Client: The target is a PAS domain-containing protein from Oryzomonas sp.: MNQTHNSLLRSLLDSSPDACLLIENNRFIKCNQAAVAMLSADSKDQVYNTHPSEISPPVQPDGRNSHEKAEELLTQLDTAGSLRFEWMHKRRNGEPFHVDVSLTLLRDGDRNLIYTVWHDIAGL

The starting design is a 93-residue minibinder: SEEEEEEIIEELVEKAVRIMVRIMMADDDDEDSEITEEEVREALRDIKELNRLAAEVDDSDDEQQREVIRSLRPSIRRLERILREFLRRRRQQ

Structure prediction before any mutation:
Amino acid sequence: MNQTHNSLLRSLLDSSPDACLLIENNRFIKCNQAAVAMLSADSKDQVYNTHPSEISPPVQPDGRNSHEKAEELLTQLDTAGSLRFEWMHKRRNGEPFHVDVSLTLLRDGDRNLIYTVWHDIAGL
Amino acid sequence: SEEEEEEIIEELVEKAVRIMVRIMMADDDDEDSEITEEEVREALRDIKELNRLAAEVDDSDDEQQREVIRSLRPSIRRLERILREFLRRRRQQ
């Protein structure tokens, strides 16, 4: 089986059970298939160009507005460099689920990219 | 010293995240975006060193550093498996 290096590596990333995503300008720009499955989305395209609050309930378990809380955390990341916290996202059918989120800020030339990983913690 | 180890750990974490980001951003049609076998081997050496140092952090009194390492450890182990499998399949081609 002959694959390009990048194609093989991406295929292996898509077989990972951990949801991995990239954020730029506060919107998702890349993800693997585990993220798609966790969100019960039909494709990666349904995840791209969404704000983290758009795939979350309007309010987090602590009572805070999801959009405002997400913006605050993304702003805190500029100083902290990395963050870990619990979050409630929702699947496309509206079902909420809990995740353990890690964010890592990466500067790539003029771009500020955020690598994020979700681990499902409500899975019993 | 502990301060030097913390700097090394932070550097190694950043390197691991950079390779993961490159994998996610890679374009199959863009040769300039290719991740080479040597870069994969280098990343694996860095991950091996990170794993060694992270074991020491798990025993330390620094709860903040333990929490960051703990949260990233599964992702780093996943990356390690991906990179090792890549090299295995390359040897079979």

How does it sit?

Consultant: Binder helix 1 lies against target Leu13, Leu22, Leu106 and Tyr115. The following loop meets target His5, Asn6 and Arg10, while helix 3 runs from target Arg84 to the target's N-terminal helix. These structures and all the binding effects, however plausible, are computed rather than measured.

Client: Binder loop residue Glu34 hydrogen-bonds to target His5, and Leu83 in helix 3 grazes target Leu9. Tell me what p.Glu34Ser/p.Leu83Gln does to affinity.

Consultant: It lowers predicted affinity sharply. Ser34 only brushes target Asn6, Gln83 makes no lasting contact, and binder Ile35 loses its backbone bond to His5. Either change could be responsible.

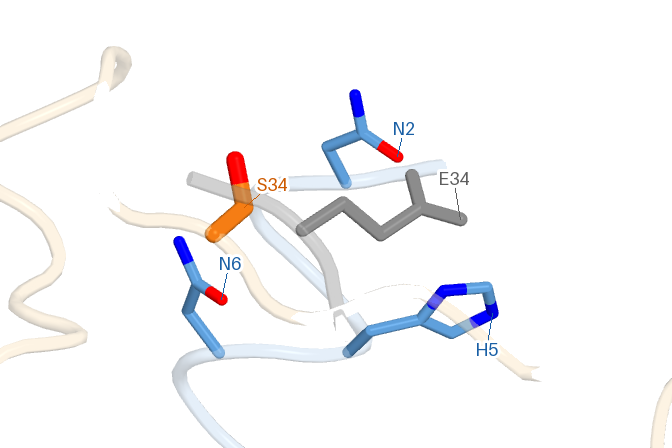
The change p.Glu34Ser near target Asn2, His5 and Asn6, with the old side chain gray, the new orange and target residues blue. Dashes in these pictures mark polar contacts in a single prediction; only those that persist from model to model count as bonds in the text.

Client: In binder helix 1, Arg18 touches target Leu106 and bonds to Arg107's backbone; Ile23 meets target Leu9, Arg10 and Leu13. With p.Arg18Phe/p.Ile23Leu, would the complex be more or less stable?

Consultant: Less stable, as modelled. Phe18 keeps Leu106 but cannot supply the hydrogen bond, and Leu23 loses Arg10. Both losses may contribute.

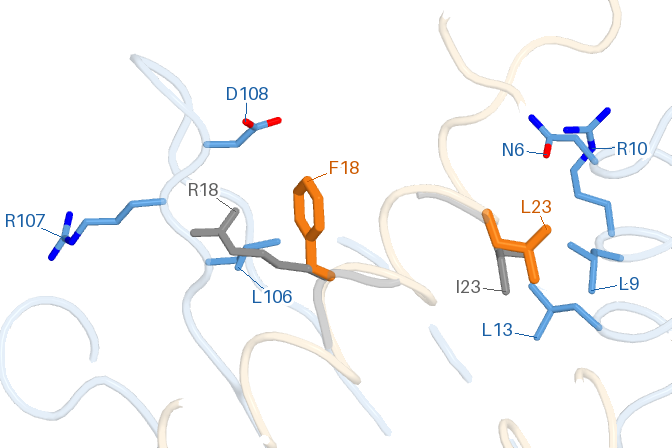
The changes p.Arg18Phe/p.Ile23Leu with target Leu9, Arg10, Leu13, Leu106 and Arg107.

Client: Binder loop residue Asp27 skims target Asn6 and Arg10; Phe86 in helix 3 rests against target His5, Leu8 and Leu9. Would p.Asp27Leu/p.Phe86Met bind any differently?

Consultant: Yes, more weakly, by prediction. Leu27 reaches Leu9 and Arg10, but Met86 loses Leu8 and the binder shifts. A flexible methionine may cover this helix less well than an aromatic ring.

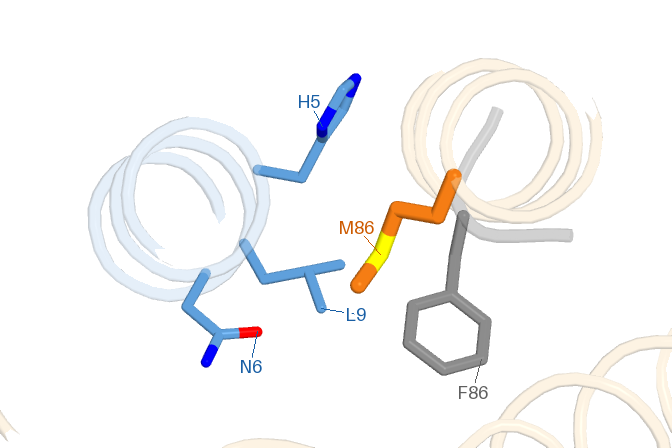
The change p.Phe86Met near target His5, Asn6 and Leu9, with the old binder overlaid on the new pose.

Client: Binder loop residue Ile35 contacts target Leu9 and bonds through its backbone to His5 and Asn6. Pro74 in helix 3 grazes target Asp18 and His119. Say what p.Ile35Ser/p.Pro74Arg does to the interaction.

Consultant: It greatly loosens the predicted interaction. Neither new residue holds a contact, and the binder moves. Isoleucine's nonpolar bulk may position the loop for its backbone bonds, though Arg74 could share the blame.

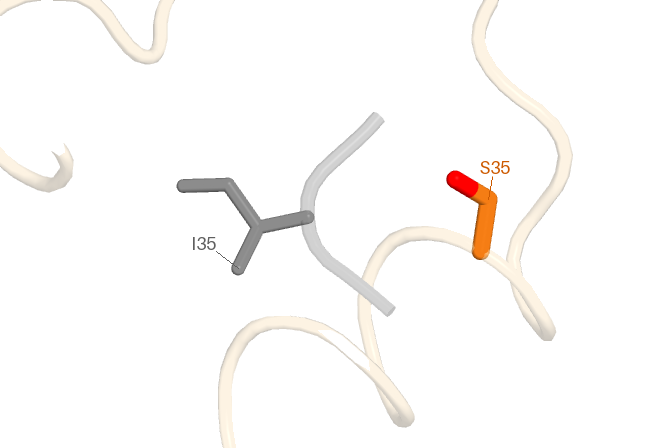
The change p.Ile35Ser, with the old binder overlaid on the new pose.

Client: Binder Asp27 lightly touches target Asn6 and Arg10, and Arg73 in helix 3 has no regular target partner. Should p.Asp27Glu/p.Arg73Ala be considered a gain-of-binding mutant?

Consultant: Yes, it gains predicted binding and becomes the working design. Glu27 remains peripheral, Ala73 stays off the target, and binder Arg18 loses its bond to target Arg107, so the contacts do not explain the gain.

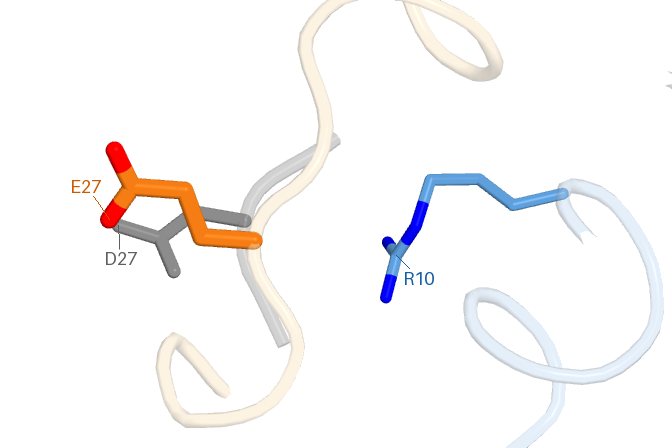
The change p.Asp27Glu beside target Arg10.

Client: Met24 in binder helix 1 nestles among target Leu13, Cys20, Leu21, Leu22, Lys30, Cys31 and Tyr115. Binder loop residue Asp30 brushes target Asn6. Is p.Met24Gln/p.Asp30His harmful or helpful?

Consultant: Very harmful to the modelled complex. Gln24 retains only Cys20, His30 has no stable contact, and the binder repositions. A polar amide probably suits this largely nonpolar pocket poorly.

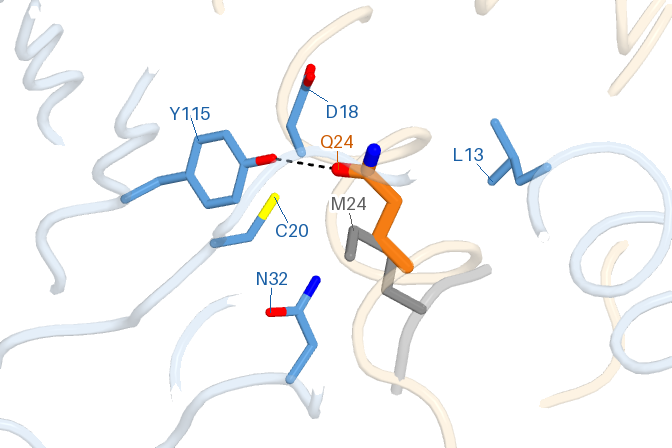
The change p.Met24Gln near target Leu13, Cys20 and Tyr115, with the old binder overlaid on the new pose.

Client: Binder loop residue Asp28 forms a salt bridge with target Arg10. Ser71 in helix 3 touches target Ser82 and Leu83, with a backbone bond to Ser102. Would p.Asp28Asn/p.Ser71Asn bind differently from the working design?

Consultant: Yes, more strongly in the predictions, and both changes carry forward. Asn28 hydrogen-bonds to Arg10, while Asn71 keeps serine's contacts and adds target Arg84. Binder Arg18 also regains its bond to target Arg107. Wider contact with the strand may help, although neither change is isolated.

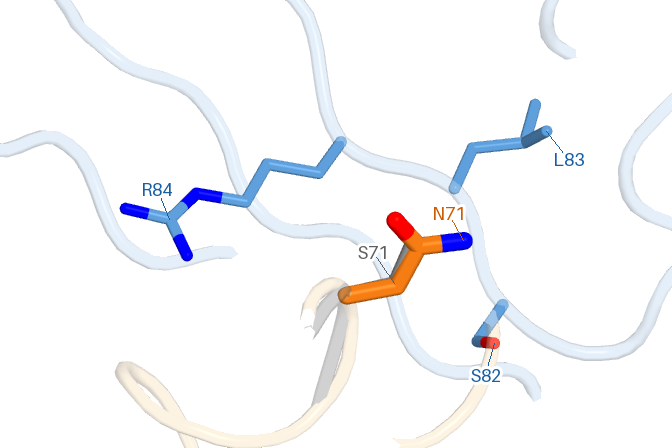
The change p.Ser71Asn beside target Ser82, Leu83 and Arg84.

Client: In binder helix 1, Met20 lies against target Cys20 and Tyr115, and Met25 against target Leu22, Ile29 and Lys30. Tell me what p.Met20Asn/p.Met25Glu does to affinity.

Consultant: It lowers computed affinity greatly. Asn20 hydrogen-bonds to Tyr115 and Glu25 pairs with target Arg111, but their contacts with Cys20, Ile29 and Lys30 disappear. The polar bonds apparently cannot repay the lost hydrophobic packing.

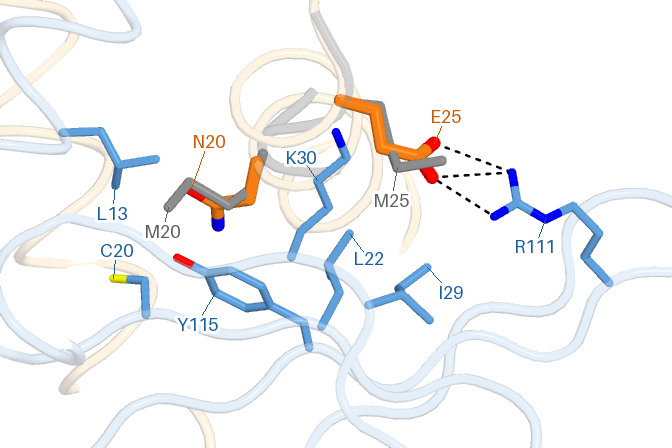
The changes p.Met20Asn/p.Met25Glu with target Cys20, Leu22, Ile29, Lys30, Arg111 and Tyr115.

Client: Binder Glu27 skims target Asn6; Arg90 in helix 3 bonds to target His5 and leans on His5 and Leu8. With p.Glu27Lys/p.Arg90Gln, would the complex be more or less stable?

Consultant: About equally stable by prediction, so the working design stays. Lys27 remains marginal and Gln90 preserves the His5 bond, suggesting that neither original charge is essential.

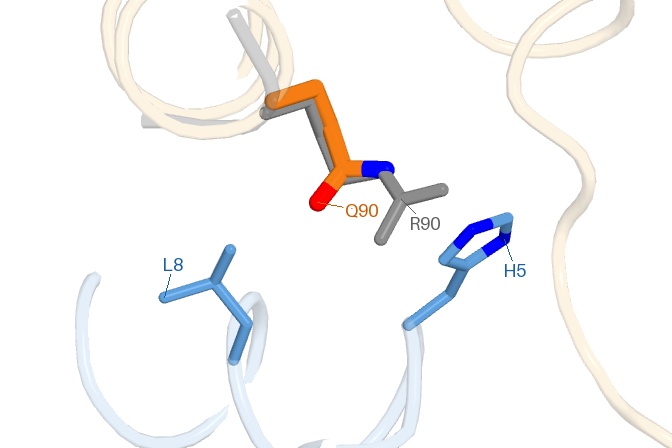
The change p.Arg90Gln beside target His5 and Leu8.

Client: Binder Met20 contacts target Cys20 and Tyr115, and Glu85 in helix 3 touches target Leu12. Would p.Met20Phe/p.Glu85Pro bind any differently?

Consultant: Yes, it is expected to bind more weakly. Both positions keep their partners and Phe20 adds target Leu13, but binder Met24 loses Tyr115 and binder Arg78 loses packing against target Ser16 and Pro17. The ring may crowd its neighbours, or proline may distort helix 3.

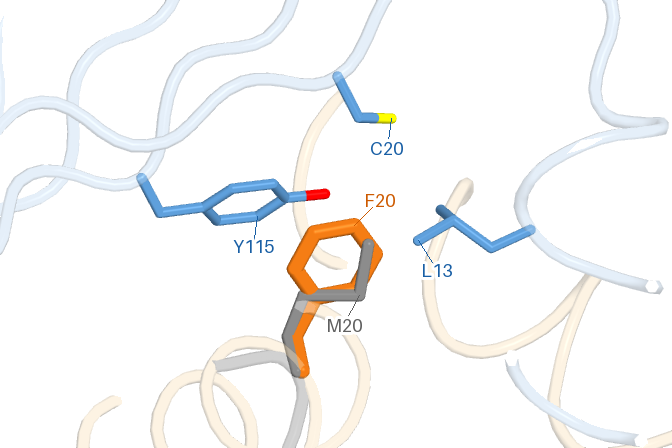
The change p.Met20Phe among target Leu13, Cys20 and Tyr115.

Client: Binder Met24 occupies its pocket, while Ser75 in helix 3 touches target Tyr115 and makes a backbone bond to it. Say what p.Met24Leu/p.Ser75His does to the interaction.

Consultant: It loosens the modelled interaction severely. Leu24 misses target Leu21 and Lys30, and His75 trades Tyr115 for target Val117. The pocket may need methionine's unbranched reach, position 75 may need to stay small, or both.

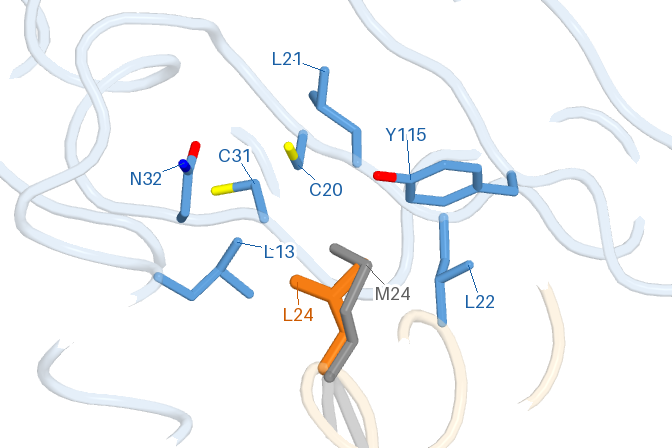
The change p.Met24Leu among target Leu13, Cys20, Leu21, Leu22, Cys31 and Tyr115.

Client: Binder Glu34 bonds to target His5, and binder Ser75 to target Tyr115. Should p.Glu34Arg/p.Ser75Ala be considered a gain-of-binding mutant?

Consultant: No, predicted binding is about the same, and it is not adopted. Arg34 merely grazes target His5 and Asn6, while Ala75 still sits against Tyr115. Neither original hydrogen bond seems indispensable.

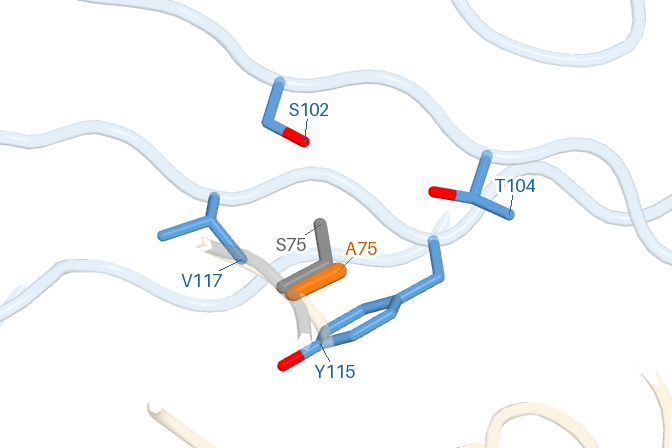
The change p.Ser75Ala near target Ser102, Thr104, Tyr115 and Val117.

Client: Again binder Glu34 meets target His5, while binder Asn71 spans target Ser82, Leu83 and Arg84, its backbone bonding to Ser102. Is p.Glu34Thr/p.Asn71Trp harmful or helpful?

Consultant: Very harmful, the predictions say. Thr34 touches His5 without bonding. Trp71 rests on Arg84 and Ser102 but loses Ser82, Leu83 and the backbone bond. Since the His5 bond seems dispensable, tryptophan's bulk is the likelier cause.

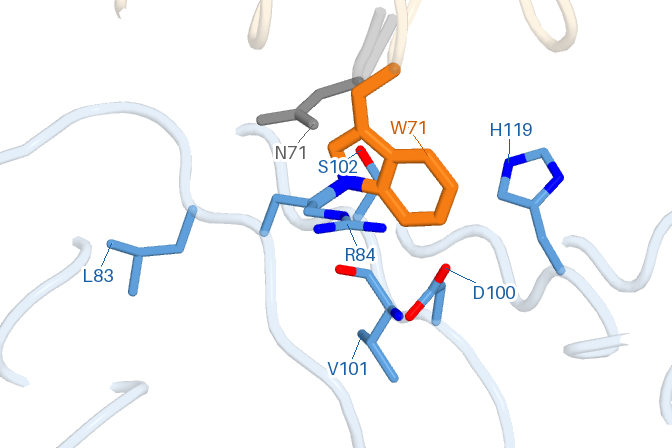
The change p.Asn71Trp near target Leu83, Arg84 and Ser102, with the old binder overlaid on the new pose.

Client: Binder Asn28 hydrogen-bonds to target Arg10, and binder Glu85 touches target Leu12. Tell me what p.Asn28Asp/p.Glu85Asn does to affinity.

Consultant: It leaves expected affinity essentially unchanged, and the working design stands. Asp28 restores the salt bridge and Asn85 keeps Leu12. This hints that Asn71 drove the earlier gain, though the accompanying change at 85 leaves doubt.

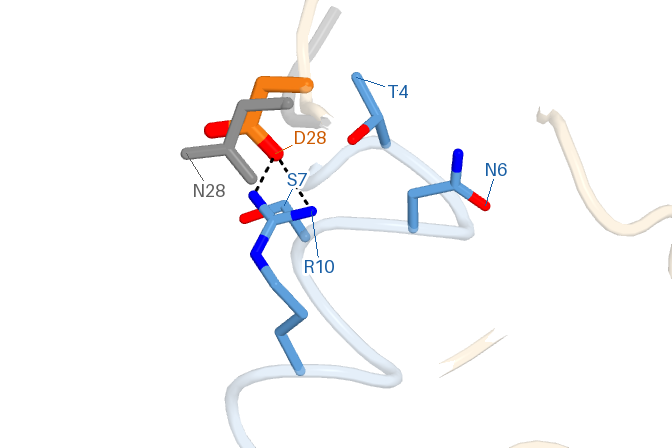
The change p.Asn28Asp near target Thr4, Asn6, Ser7 and Arg10.

Client: In the binder loop, Asp29 brushes target Thr4 and Glu34 bonds to target His5. With p.Asp29Asn/p.Glu34Arg, would the complex be more or less stable?

Consultant: About equally stable as computed, so neither is kept. Asn29 skims target Gln3, and Arg34 bonds to target Asn2. This edge seems able to exchange one polar partner for another.

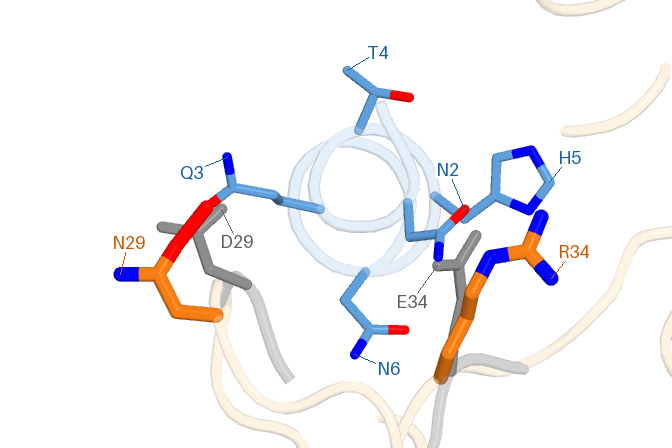
The changes p.Asp29Asn/p.Glu34Arg along target Asn2 through Asn6.

Client: Binder loop residue Ala26 touches target Asn6, and Arg70 in helix 3 makes a backbone bond to target Arg84. Would p.Ala26Asp/p.Arg70Tyr bind any differently?

Consultant: No, essentially no differently in the predictions, so it is set aside. Asp26 adds a hydrogen bond to Asn6 and a backbone bond to target Arg10; Tyr70 keeps its bond and adds packing against Arg84. The new interactions may only offset those given up with water.

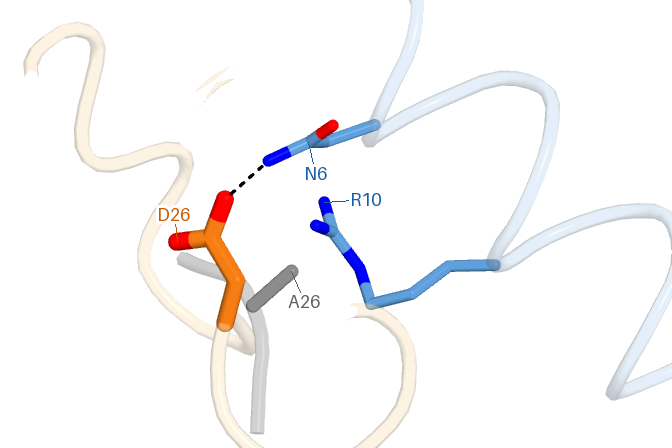
The change p.Ala26Asp beside target Asn6 and Arg10.

Client: Which design is best overall?

Consultant: The one carrying p.Asp27Glu/p.Asp28Asn/p.Ser71Asn/p.Arg73Ala. It is predicted to bind far better than the start, with a confidently modelled interface: SEEEEEEIIEELVEKAVRIMVRIMMAENDDEDSEITEEEVREALRDIKELNRLAAEVDDSDDEQQREVIRNLAPSIRRLERILREFLRRRRQQ

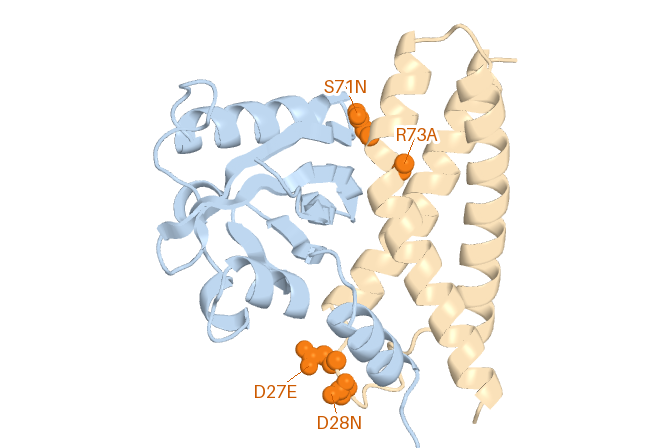
The whole final complex, target pale blue and binder pale orange, with side chains that differ from the start as orange spheres.

Client: What does this target want from a binder?

Consultant: The predictions favor a hydrophobic helix 1, with binder Met20, Met24 and Met25 covering the patch around target Cys20, Leu22 and Tyr115. They also favor nonpolar Ile35 and aromatic Phe86 against the target's N-terminal helix, and keeping binder Arg18 and Ile23. Along the target's strands, they prefer a modest polar side chain at binder position 71 and serine or alanine at 75. Binder positions 27, 28 and 90 accept more than one polar residue, and 34 accepts glutamate or arginine.

Because the changes come in pairs, each preference is an inference. With that caution, avoid polar replacements at the hydrophobic positions, leucine at 24, bulky rings at 20, 71 or 75, and proline at 85. An added hydrogen bond or salt bridge is not enough to predict tighter binding, especially when it costs nonpolar packing.